# Reading a nanobody interface, edit by edit

The target is a Bacteroidota protein annotated as containing a type I restriction enzyme R protein N-terminal domain; the sequence used here may cover only part of the protein.

Target sequence: MQWFKTRENEGKKEVFDPVRRKYVALTPEEEVRQTTLYQLITDLEMPSGLISVEHSLRLNQLDKRCDIVVFSPEAKPLMIVECKAKHIPVTQAVLDQASRYNMALQVRYLLLTNGYVQYCIQYDYLNDKIYFLDHIPEYKSMLKLDSESKNPTL

The site centres on a loop and strand running from Pro47 to His55. Flanking it are the segment from Pro18 to Lys22 and the strand and loop from Phe71 to Ala75.

The binder is a 122-residue nanobody, with recognition loops CDR1, CDR2 and CDR3. Numbering is sequential along each chain and follows no antibody scheme.

Starting binder: EVQLQASGGGFVQPGGSLRLSCAASGATFRTVYQGWFRQAPGKEREFVSAIVWGRGEEHYYADSVKGRFTISRDNSKNTVYLQMNSLRAEDTATYYCAWRLYTDSGRNDYYWGQGTQVTVSS

Predicted complex (target, then binder):
């Protein structure tokens, strides 16, 4: 899998997306998205076959277009990723709004990044809590925690 | 359009074995996920096993089937198998296969086959 391949098409820069296997417009947000995909797949060992880019989710009667969705092997959404262009600051207000809005989707993890900063949030829906992680967890760690939270008392 | 056909279900006694098959037909495609799910009457559909393509081929199993079920793929036949050994009454369900084709992202990333019934009873 090769990363950050660029070309010009009719005077516009494009970048090859190895997840979607096509060239897409190289916008500031796309730069952040591609860098984030690289990190998720190469550093955190998330399987590319369980990643969707620019994916529409329908969960809990909500319809949301997500920049990146990482799925569990059960084909269920496990992490939602929101990418902002580098020039858009991620203020506390932005973080609070994104974390609350995505909480309604009932997905375990949220990653919010603009390429300079990144925040990884773990939701605990059983106890109605939000945890701000100091790092993005590896895929296998996310799976272990996810399986342990499936109510063993049921 | 990809069409999936699951087959190989039937009646079997506890401790017996069955092999399910899921064959794909239709246009040429690139597959990155091939999974098996099951649904018993009155219950939610649950995950059984999957083959996922990433840095290599990875196999996943639900805890309830580890050591008893084996997922495999025959690339030449565009078919995925689920070998089910040491079957139990709790394995009784309609079994479904699901494949993901890695094309444009969209609302139909996963394709589902028709189910095949597995009944484990004495």
């Amino acid at each position: 899998m090769q990363w950050f391949k660029t070309r010009e098409n009719e005077g516009k820069k494009e970048v090859f997306d190895p997840v979607r296997r096509k060239y897409v417009a190289l916008t500031p947000e796309e730069e952040v998205r591609q860098t984030t995909l690289y990190q998720l797949i190469t550093d955190l060992e998330m399987p590319s076959g369980l990643i969707s880019v620019e994916h529409s989710l329908r969960l809990n009667q909500l319809d949301k277009r997500c920049d990146i969705v990482v799925f569990s092997p059960e084909a269920k959404p496990l992490m939602i990723v929101e990418c902002k262009a580098k020039h858009i600051p991620v203020t506390q207000a932005v973080l609070d709004q994104a974390s609350r809005y995505n909480m309604a989707l009932q997905v375990r993890y949220l990653l919010l990044t603009n390429g300079y900063v990144q925040y990884c949030i773990q939701y605990d829906y059983l106890n109605d809590k939000i945890y701000f992680l100091d790092h993005i967890p590896e895929y296998k760690s996310m799976l272990k925690l996810d399986s342990e939270s499936k109510n063993p008392t049921l | 359009e990809v069409q999936l056909q699951a087959s190989g279900g039937g009646f079997v006694q506890p401790g017996g074995s069955l092999r399910l098959s899921c064959a794909a037909s239709g246009a040429t495609f690139r597959t990155v996920y091939q999974g098996w799910f099951r649904q018993a009457p009155g219950k939610e559909r649950e995950f059984v096993s999957a083959i996922v393509w990433g840095r290599g081929e990875e196999h996943y199993y639900a805890d309830s089937v580890k050591g008893r079920f084996t997922i495999s793929r025959d690339n030449s036949k565009n078919t995925v198998y689920l070998q089910m050994n040491s079957l139990r009454a709790e394995d009784t369900a309609t079994y479904y296969c699901a494949w993901r084709l890695y094309t444009d992202s969209g609302r139909n990333d996963y394709y589902w086959g028709q189910g095949t019934q597995v009944t484990v009873s004495s």

All structures and binding outcomes here are computed predictions, with no affinity measurements behind them. Each mutant is made from, and compared with, the best design so far, called the incumbent.

## Arg100Leu

Binder Arg100, in CDR3, hydrogen-bonds to the target's Ser52 and to the backbone of its Gly49 and Ile51. The Arg100Leu mutant is predicted to associate far less readily than the incumbent.

Leucine only grazes target Gly49, the pose shifts, and binder Tyr102 leaves target Arg20. A hydrocarbon side chain cannot donate hydrogen bonds, so the likely cost is a polar anchor lost with nothing to replace it.

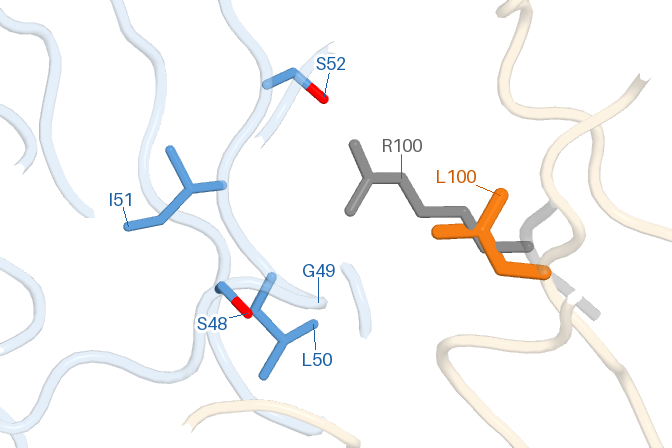
Arg100Leu beside target Ser48 to Ser52, with the old side chain in gray, the new one in orange and target residues in blue. Dashes in these pictures mark polar contacts in a single prediction; a bond that most other predictions lack is treated as absent in the text.

## Gly54Leu

Binder Gly54, in CDR2, brushes the target's Pro47 and Ser48. Gly54Leu makes predicted binding much weaker.

Leucine makes only glancing contact with target Ile41, Met46 and Pro47. Next door, binder Trp53 loses its backbone-to-backbone hydrogen bond with target Gly49, and binder Tyr102 again leaves target Arg20. Glycine permits tight turns and close approaches, and a bulky replacement may disturb either.

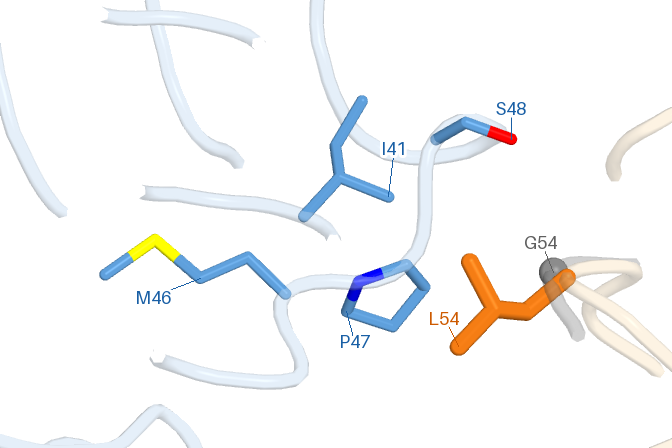
Gly54Leu with target Ile41, Met46, Pro47 and Ser48.

## Thr103Tyr

Binder Thr103, in CDR3, has no lasting contact with the target. Swapping in tyrosine is expected to leave an about equally good binder.

The ring finds no partner either, which probably explains the tolerance. Binder Tyr102 loses its packing on target Arg20 here too, so that loss alone is unlikely to explain the earlier declines.

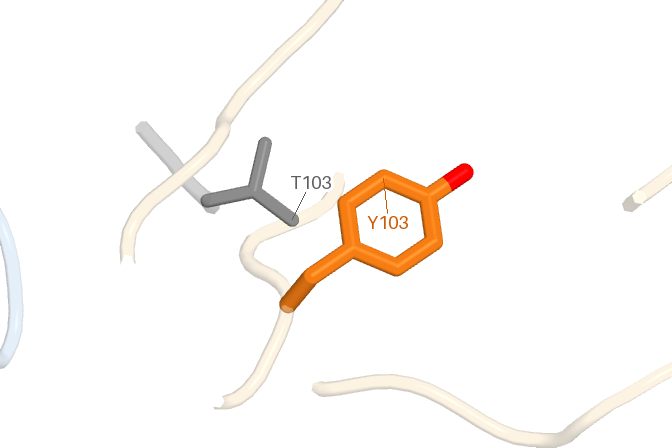
Thr103Tyr, with no target residue near enough to draw.

## Arg30Gly

Binder Arg30, in CDR1, packs against the target's Arg21, bringing like charges together. Arg30Gly against the incumbent is roughly a tie in predicted binding.

Glycine hardly reaches target Arg21. Removing the side chain gives up both packing and repulsion, and these may cancel, or neither may matter much.

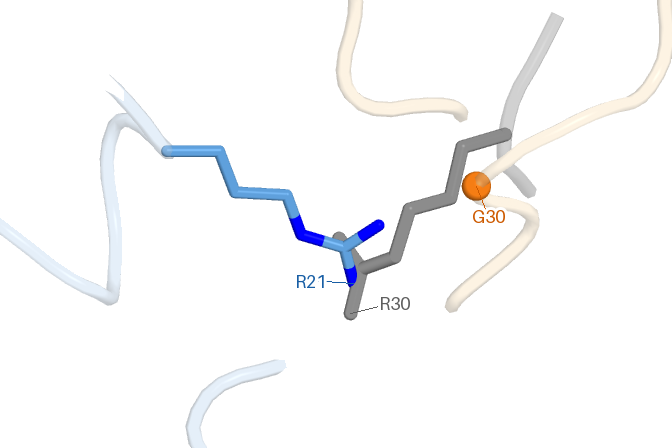
Arg30Gly with target Arg21.

## Arg30His/Tyr33Ser/Val52Leu

Besides Arg30, which faces target Arg21, this mutant changes binder Tyr33 in CDR1 and Val52 in CDR2. Tyr33 packs on the target's Leu50 and Pro73 and hydrogen-bonds to the Pro73 backbone; Val52 rests on its Gly49 and Leu50. The computed outcome for binding is a steep decline.

His30 and Ser33 merely skim target Arg21 and Leu50 respectively, while Leu52 still packs on Leu50. The pose shifts, adding contacts with target Glu45, Leu50 and Ala75 but breaking others, including binder Trp53's backbone bond and framework Phe47's packing on target Pro73. Losing the tyrosine is a plausible cause, though the edits cannot be separated.

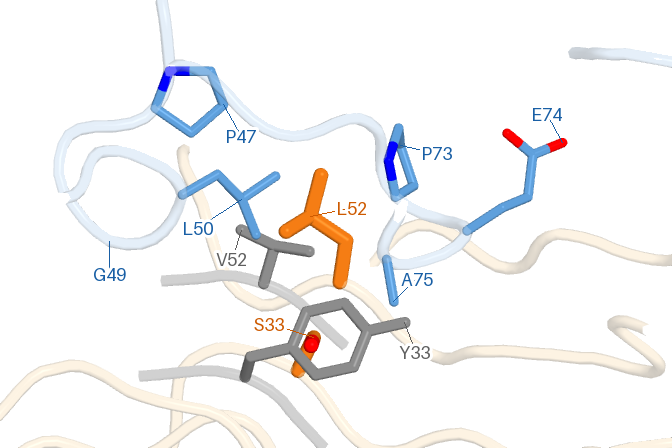
Tyr33Ser and Val52Leu with target Pro47, Gly49, Leu50 and Pro73 to Ala75.

## Tyr33Arg/Arg55Pro/Arg107Ser

Binder Tyr33 bridges target Leu50 and Pro73. Binder Arg55, in CDR2, lightly touches target Ile41 and Thr42, and Arg107, in CDR3, grazes target Ser56. The mutant's predicted engagement with the target fades sharply.

No reliable pose emerges, so there are no new contacts to read. A charge may sit badly against leucine and proline, and Pro55 could also distort CDR2.

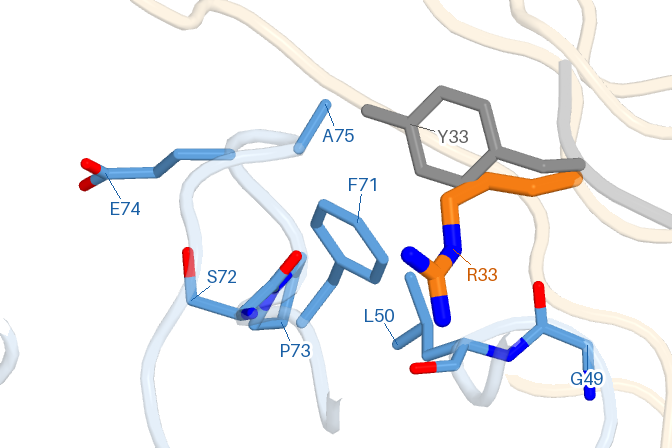
Tyr33Arg, overlaid on the earlier design's pose, with target Gly49, Leu50 and Phe71 to Ala75.

## Ser105Ala/Arg107His/Asp109Glu

These edits all lie in CDR3: Ser105 has no stable target contact, Arg107 grazes target Ser56, and Asp109 packs on target His55. The mutant is predicted to associate about as readily as the incumbent, which stays.

Ala105 brushes target Lys22, while His107 and Glu109 hold no lasting contact. Binder Tyr33 also loses its packing on target Pro73. The replaced side chains seem to contribute little in this pose, although opposing effects could be hidden.

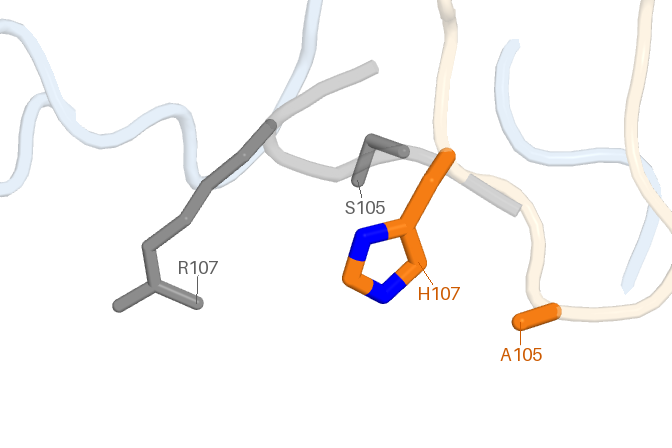
Arg107His and Ser105Ala, with the old binder overlaid on the new pose and no target residue near enough to draw.

## Arg100Gln/Tyr102Ser/Asp104Tyr

In CDR3, Arg100 bonds to target Gly49, Ile51 and Ser52. Binder Tyr102 packs on target Val19 and Arg20 and hydrogen-bonds to the Ile51 backbone, while binder Asp104 has no regular partner. Together the edits make modelled binding far weaker.

The mutant cannot be placed with confidence. Glutamine and serine are polar but shorter than the residues they replace, so CDR3 may lose its reach to the target backbone. The part played by Tyr104 is unknown.

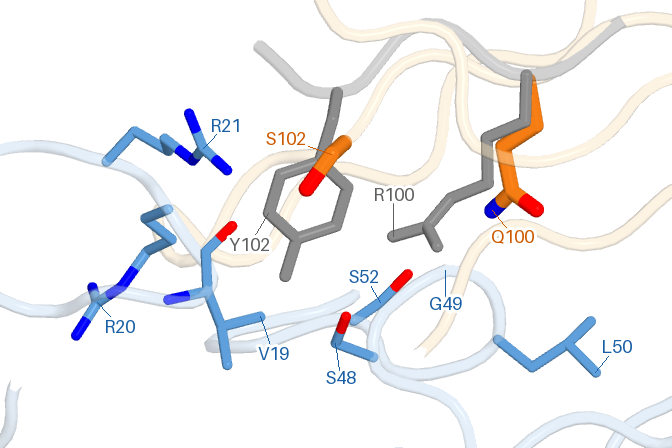
Tyr102Ser and Arg100Gln, overlaid on the earlier design's pose, with target Val19 to Arg21, Ser48 to Leu50 and Ser52.

## Tyr33Phe

This edit removes only the hydroxyl of binder Tyr33, which packs on target Leu50 and Pro73 and bonds to the Pro73 backbone. Swapping in phenylalanine is expected to leave a much weaker binder.

No dependable pose is found. Because the ring is retained, the result suggests that the hydroxyl, and presumably its hydrogen bond, helps fix the binder in place. A conservative edit need not have a small effect.

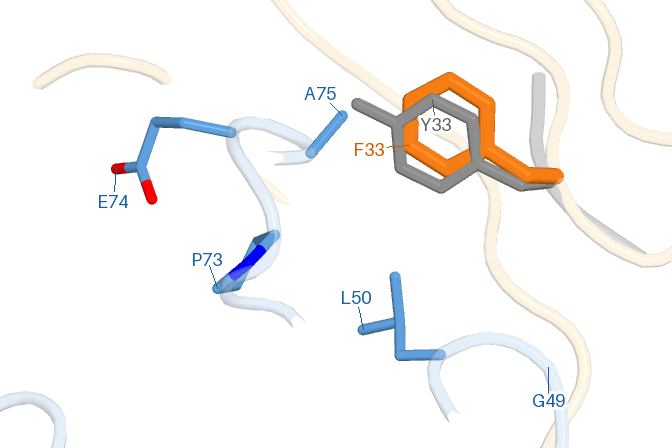
Tyr33Phe with target Gly49, Leu50 and Pro73 to Ala75.

## Tyr110Phe

Binder Tyr110, in CDR3, packs on the target's Ala75. In predicted binding, Tyr110Phe has the advantage over the incumbent. It takes over, and later mutants are built on it.

Phe110 keeps that contact and adds packing on target Phe71. The hydroxyl had no hydrogen-bond partner on the target, and removing it probably lets the ring settle against a nonpolar patch. Compare position 33: the same chemical change has opposite predicted effects in different surroundings.

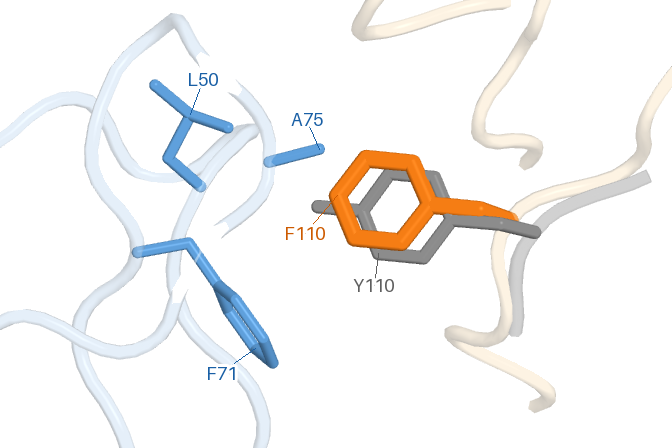
Tyr110Phe with target Leu50, Phe71 and Ala75.

## Tyr33Arg

Arginine now replaces binder Tyr33 with no accompanying edit, at the junction of target Leu50 and Pro73. The predicted outcome for binding is a large decline.

Again the pose is unresolved. This edit suffices without Pro55 or Ser107. Arginine can donate hydrogen bonds, but the position appears to need a donor held on a rigid, uncharged ring.

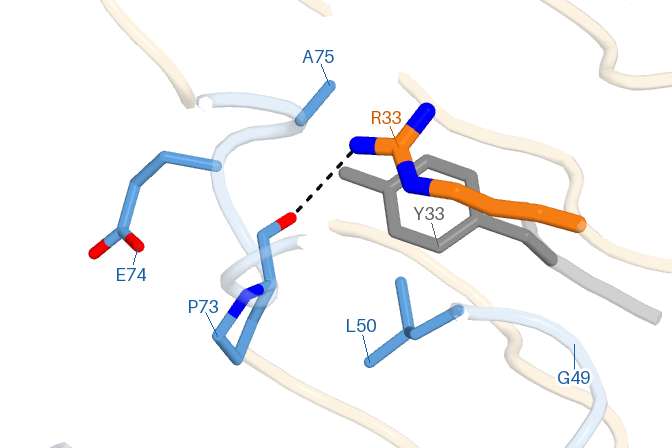
Tyr33Arg with target Gly49, Leu50 and Pro73 to Ala75.

## Arg30Lys/Tyr33Asn/Gly54Ser

In the incumbent, Arg30 lies near target Arg21, Tyr33 holds target Leu50 and Pro73, and Gly54 skims target Pro47 and Ser48. The mutant's engagement with the target likely fades a great deal, by computation.

There is no trustworthy pose to inspect. Asparagine lacks tyrosine's ring and reach, and serine adds a side chain where leucine was poorly tolerated. Either could be responsible, and Lys30 is not tested separately.

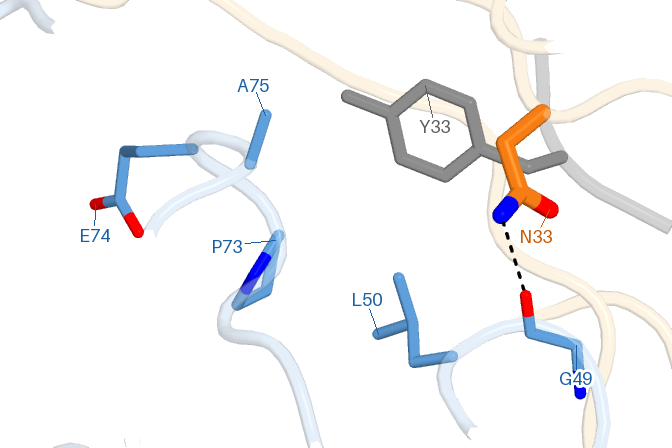
Tyr33Asn with target Gly49, Leu50 and Pro73 to Ala75.

## Arg100Glu/Tyr102Leu/Gly106Ile

Binder Arg100 still bonds to target Gly49, Ile51 and Ser52. In the current incumbent, Tyr102 packs on target Val19 and Arg21 and bonds to the Pro18 backbone, while Gly106 brushes target Arg20. The mutant is predicted to associate much less readily.

Glu100 and Ile106 make no persistent contact, and Leu102 only packs on target Arg21. The pose moves: binder Val52 gains target Gly49, but binder Phe37 leaves target Glu74 and Phe110 leaves target Phe71. None of the new side chains can donate to a backbone carbonyl, which may leave CDR3 unanchored.

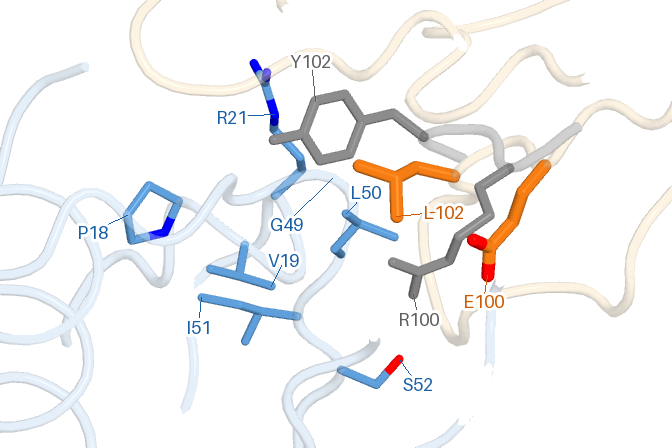
Tyr102Leu and Arg100Glu with target Pro18, Val19, Arg21 and Gly49 to Ser52.

## Arg30Lys/Tyr102Lys/Phe110Arg

Binder Arg30 sits near target Arg21, Tyr102 contacts target Pro18, Val19 and Arg21, and Phe110 packs on target Phe71 and Ala75. These edits make computed binding far weaker.

Lys30 scarcely meets target Arg21, Lys102 packs on target Val19 and bonds to the Ile51 backbone, and Arg110 has no firm contact. Binder Arg100, though unedited, abandons its hydrogen bonds for target Ala75, which binder Tyr33 also now touches. Losing the ring at 110 and crowding positive charges in CDR3 are both plausible causes.

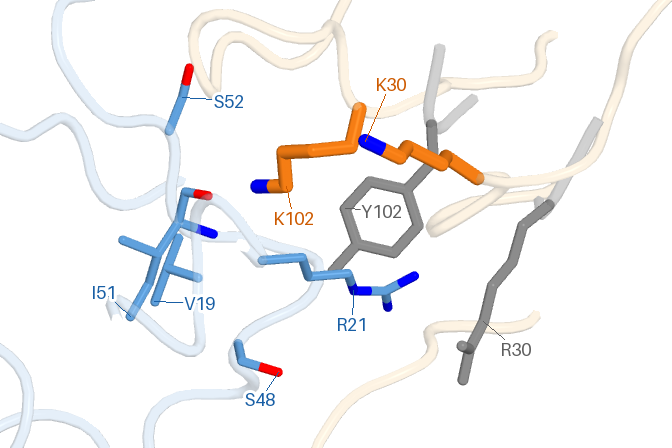
Tyr102Lys and Arg30Lys, with the old binder overlaid on the new pose, beside target Val19, Arg21, Ser48, Ile51 and Ser52.

## Arg100Gly/Tyr102Lys/Asn108Leu

Binder Arg100 bonds to target Gly49, Ile51 and Ser52, Tyr102 lies against target Pro18, Val19 and Arg21, and Asn108 just reaches target Ile51 and Ser52. Swapping in these residues is expected to leave a stronger binder, and the mutant becomes the incumbent.

Gly100 makes no sustained contact. Instead, Lys102 bonds to the backbone of target Ser48 and Ile51 and packs on Gly49. Leu108 packs on target Leu50, Ser52 and Phe71, and its backbone bonds to Ser52. Binder Asp104 and Gly106 gain backbone hydrogen bonds to target Lys22 and Val53 respectively, and binder Arg107 packs on target His55.

Lysine seems to inherit arginine's anchoring role, perhaps using room that glycine frees, while leucine covers the nonpolar patch. No edit can be credited alone; Lys102 also appeared in the previous mutant.

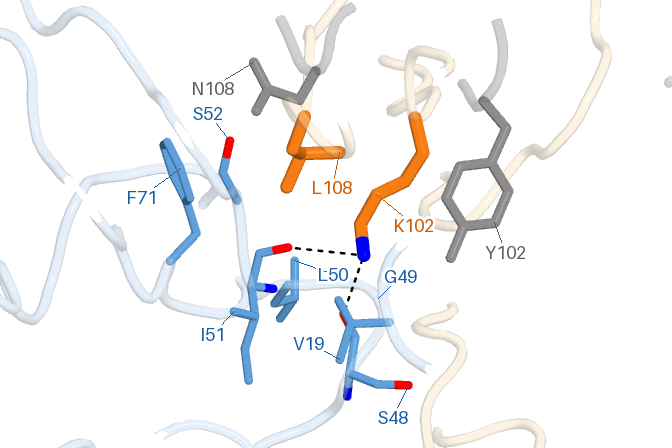
Tyr102Lys and Asn108Leu, with the old binder overlaid on the new pose, beside target Val19, Ser48 to Ser52 and Phe71.

## The resulting design

The best design carries Arg100Gly/Tyr102Lys/Asn108Leu/Tyr110Phe, all in CDR3. It is predicted to bind better than the start, with a confidently modelled interface.

Final binder: EVQLQASGGGFVQPGGSLRLSCAASGATFRTVYQGWFRQAPGKEREFVSAIVWGRGEEHYYADSVKGRFTISRDNSKNTVYLQMNSLRAEDTATYYCAWGLKTDSGRLDFYWGQGTQVTVSS

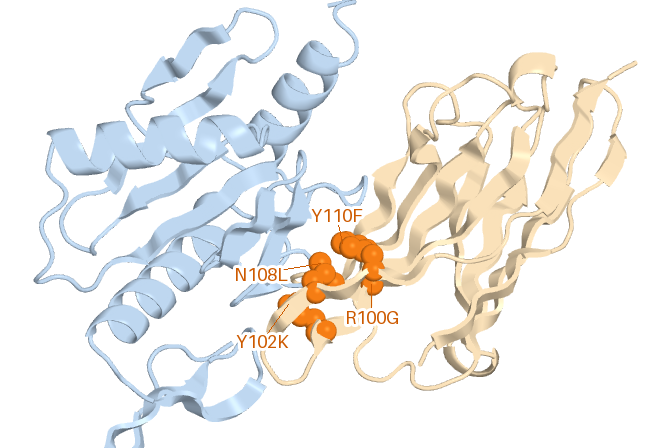
The whole final complex, with the target pale blue, the binder pale orange and side chains that differ from the start as orange spheres.

## What this target wants

The predictions favor hydrogen bonds to the target's exposed backbone, with nonpolar packing alongside. At binder position 33 they favor tyrosine, bridging target Leu50 and Pro73, with framework Phe37, Phe47 and Tyr60 packed around target Pro73 and Glu74. Even phenylalanine is a poor substitute. In CDR2 they favor keeping Gly54, which appears to protect Trp53's backbone bond to target Gly49.

In CDR3 they favor a long, positive donor reaching the backbone around target Ile51: either Arg100 or, better, Lys102 in combination with Gly100 and Leu108. Against the target's Leu50, Phe71 and Ala75 patch they favor nonpolar side chains, Leu108 and Phe110.

Positions 30 and 103 look tolerant, on the evidence of a single isolated edit each. The predictions argue against replacing Tyr33, adding bulk at 54, or removing the CDR3 donor without supplying another, and, less certainly, against a charge at 110.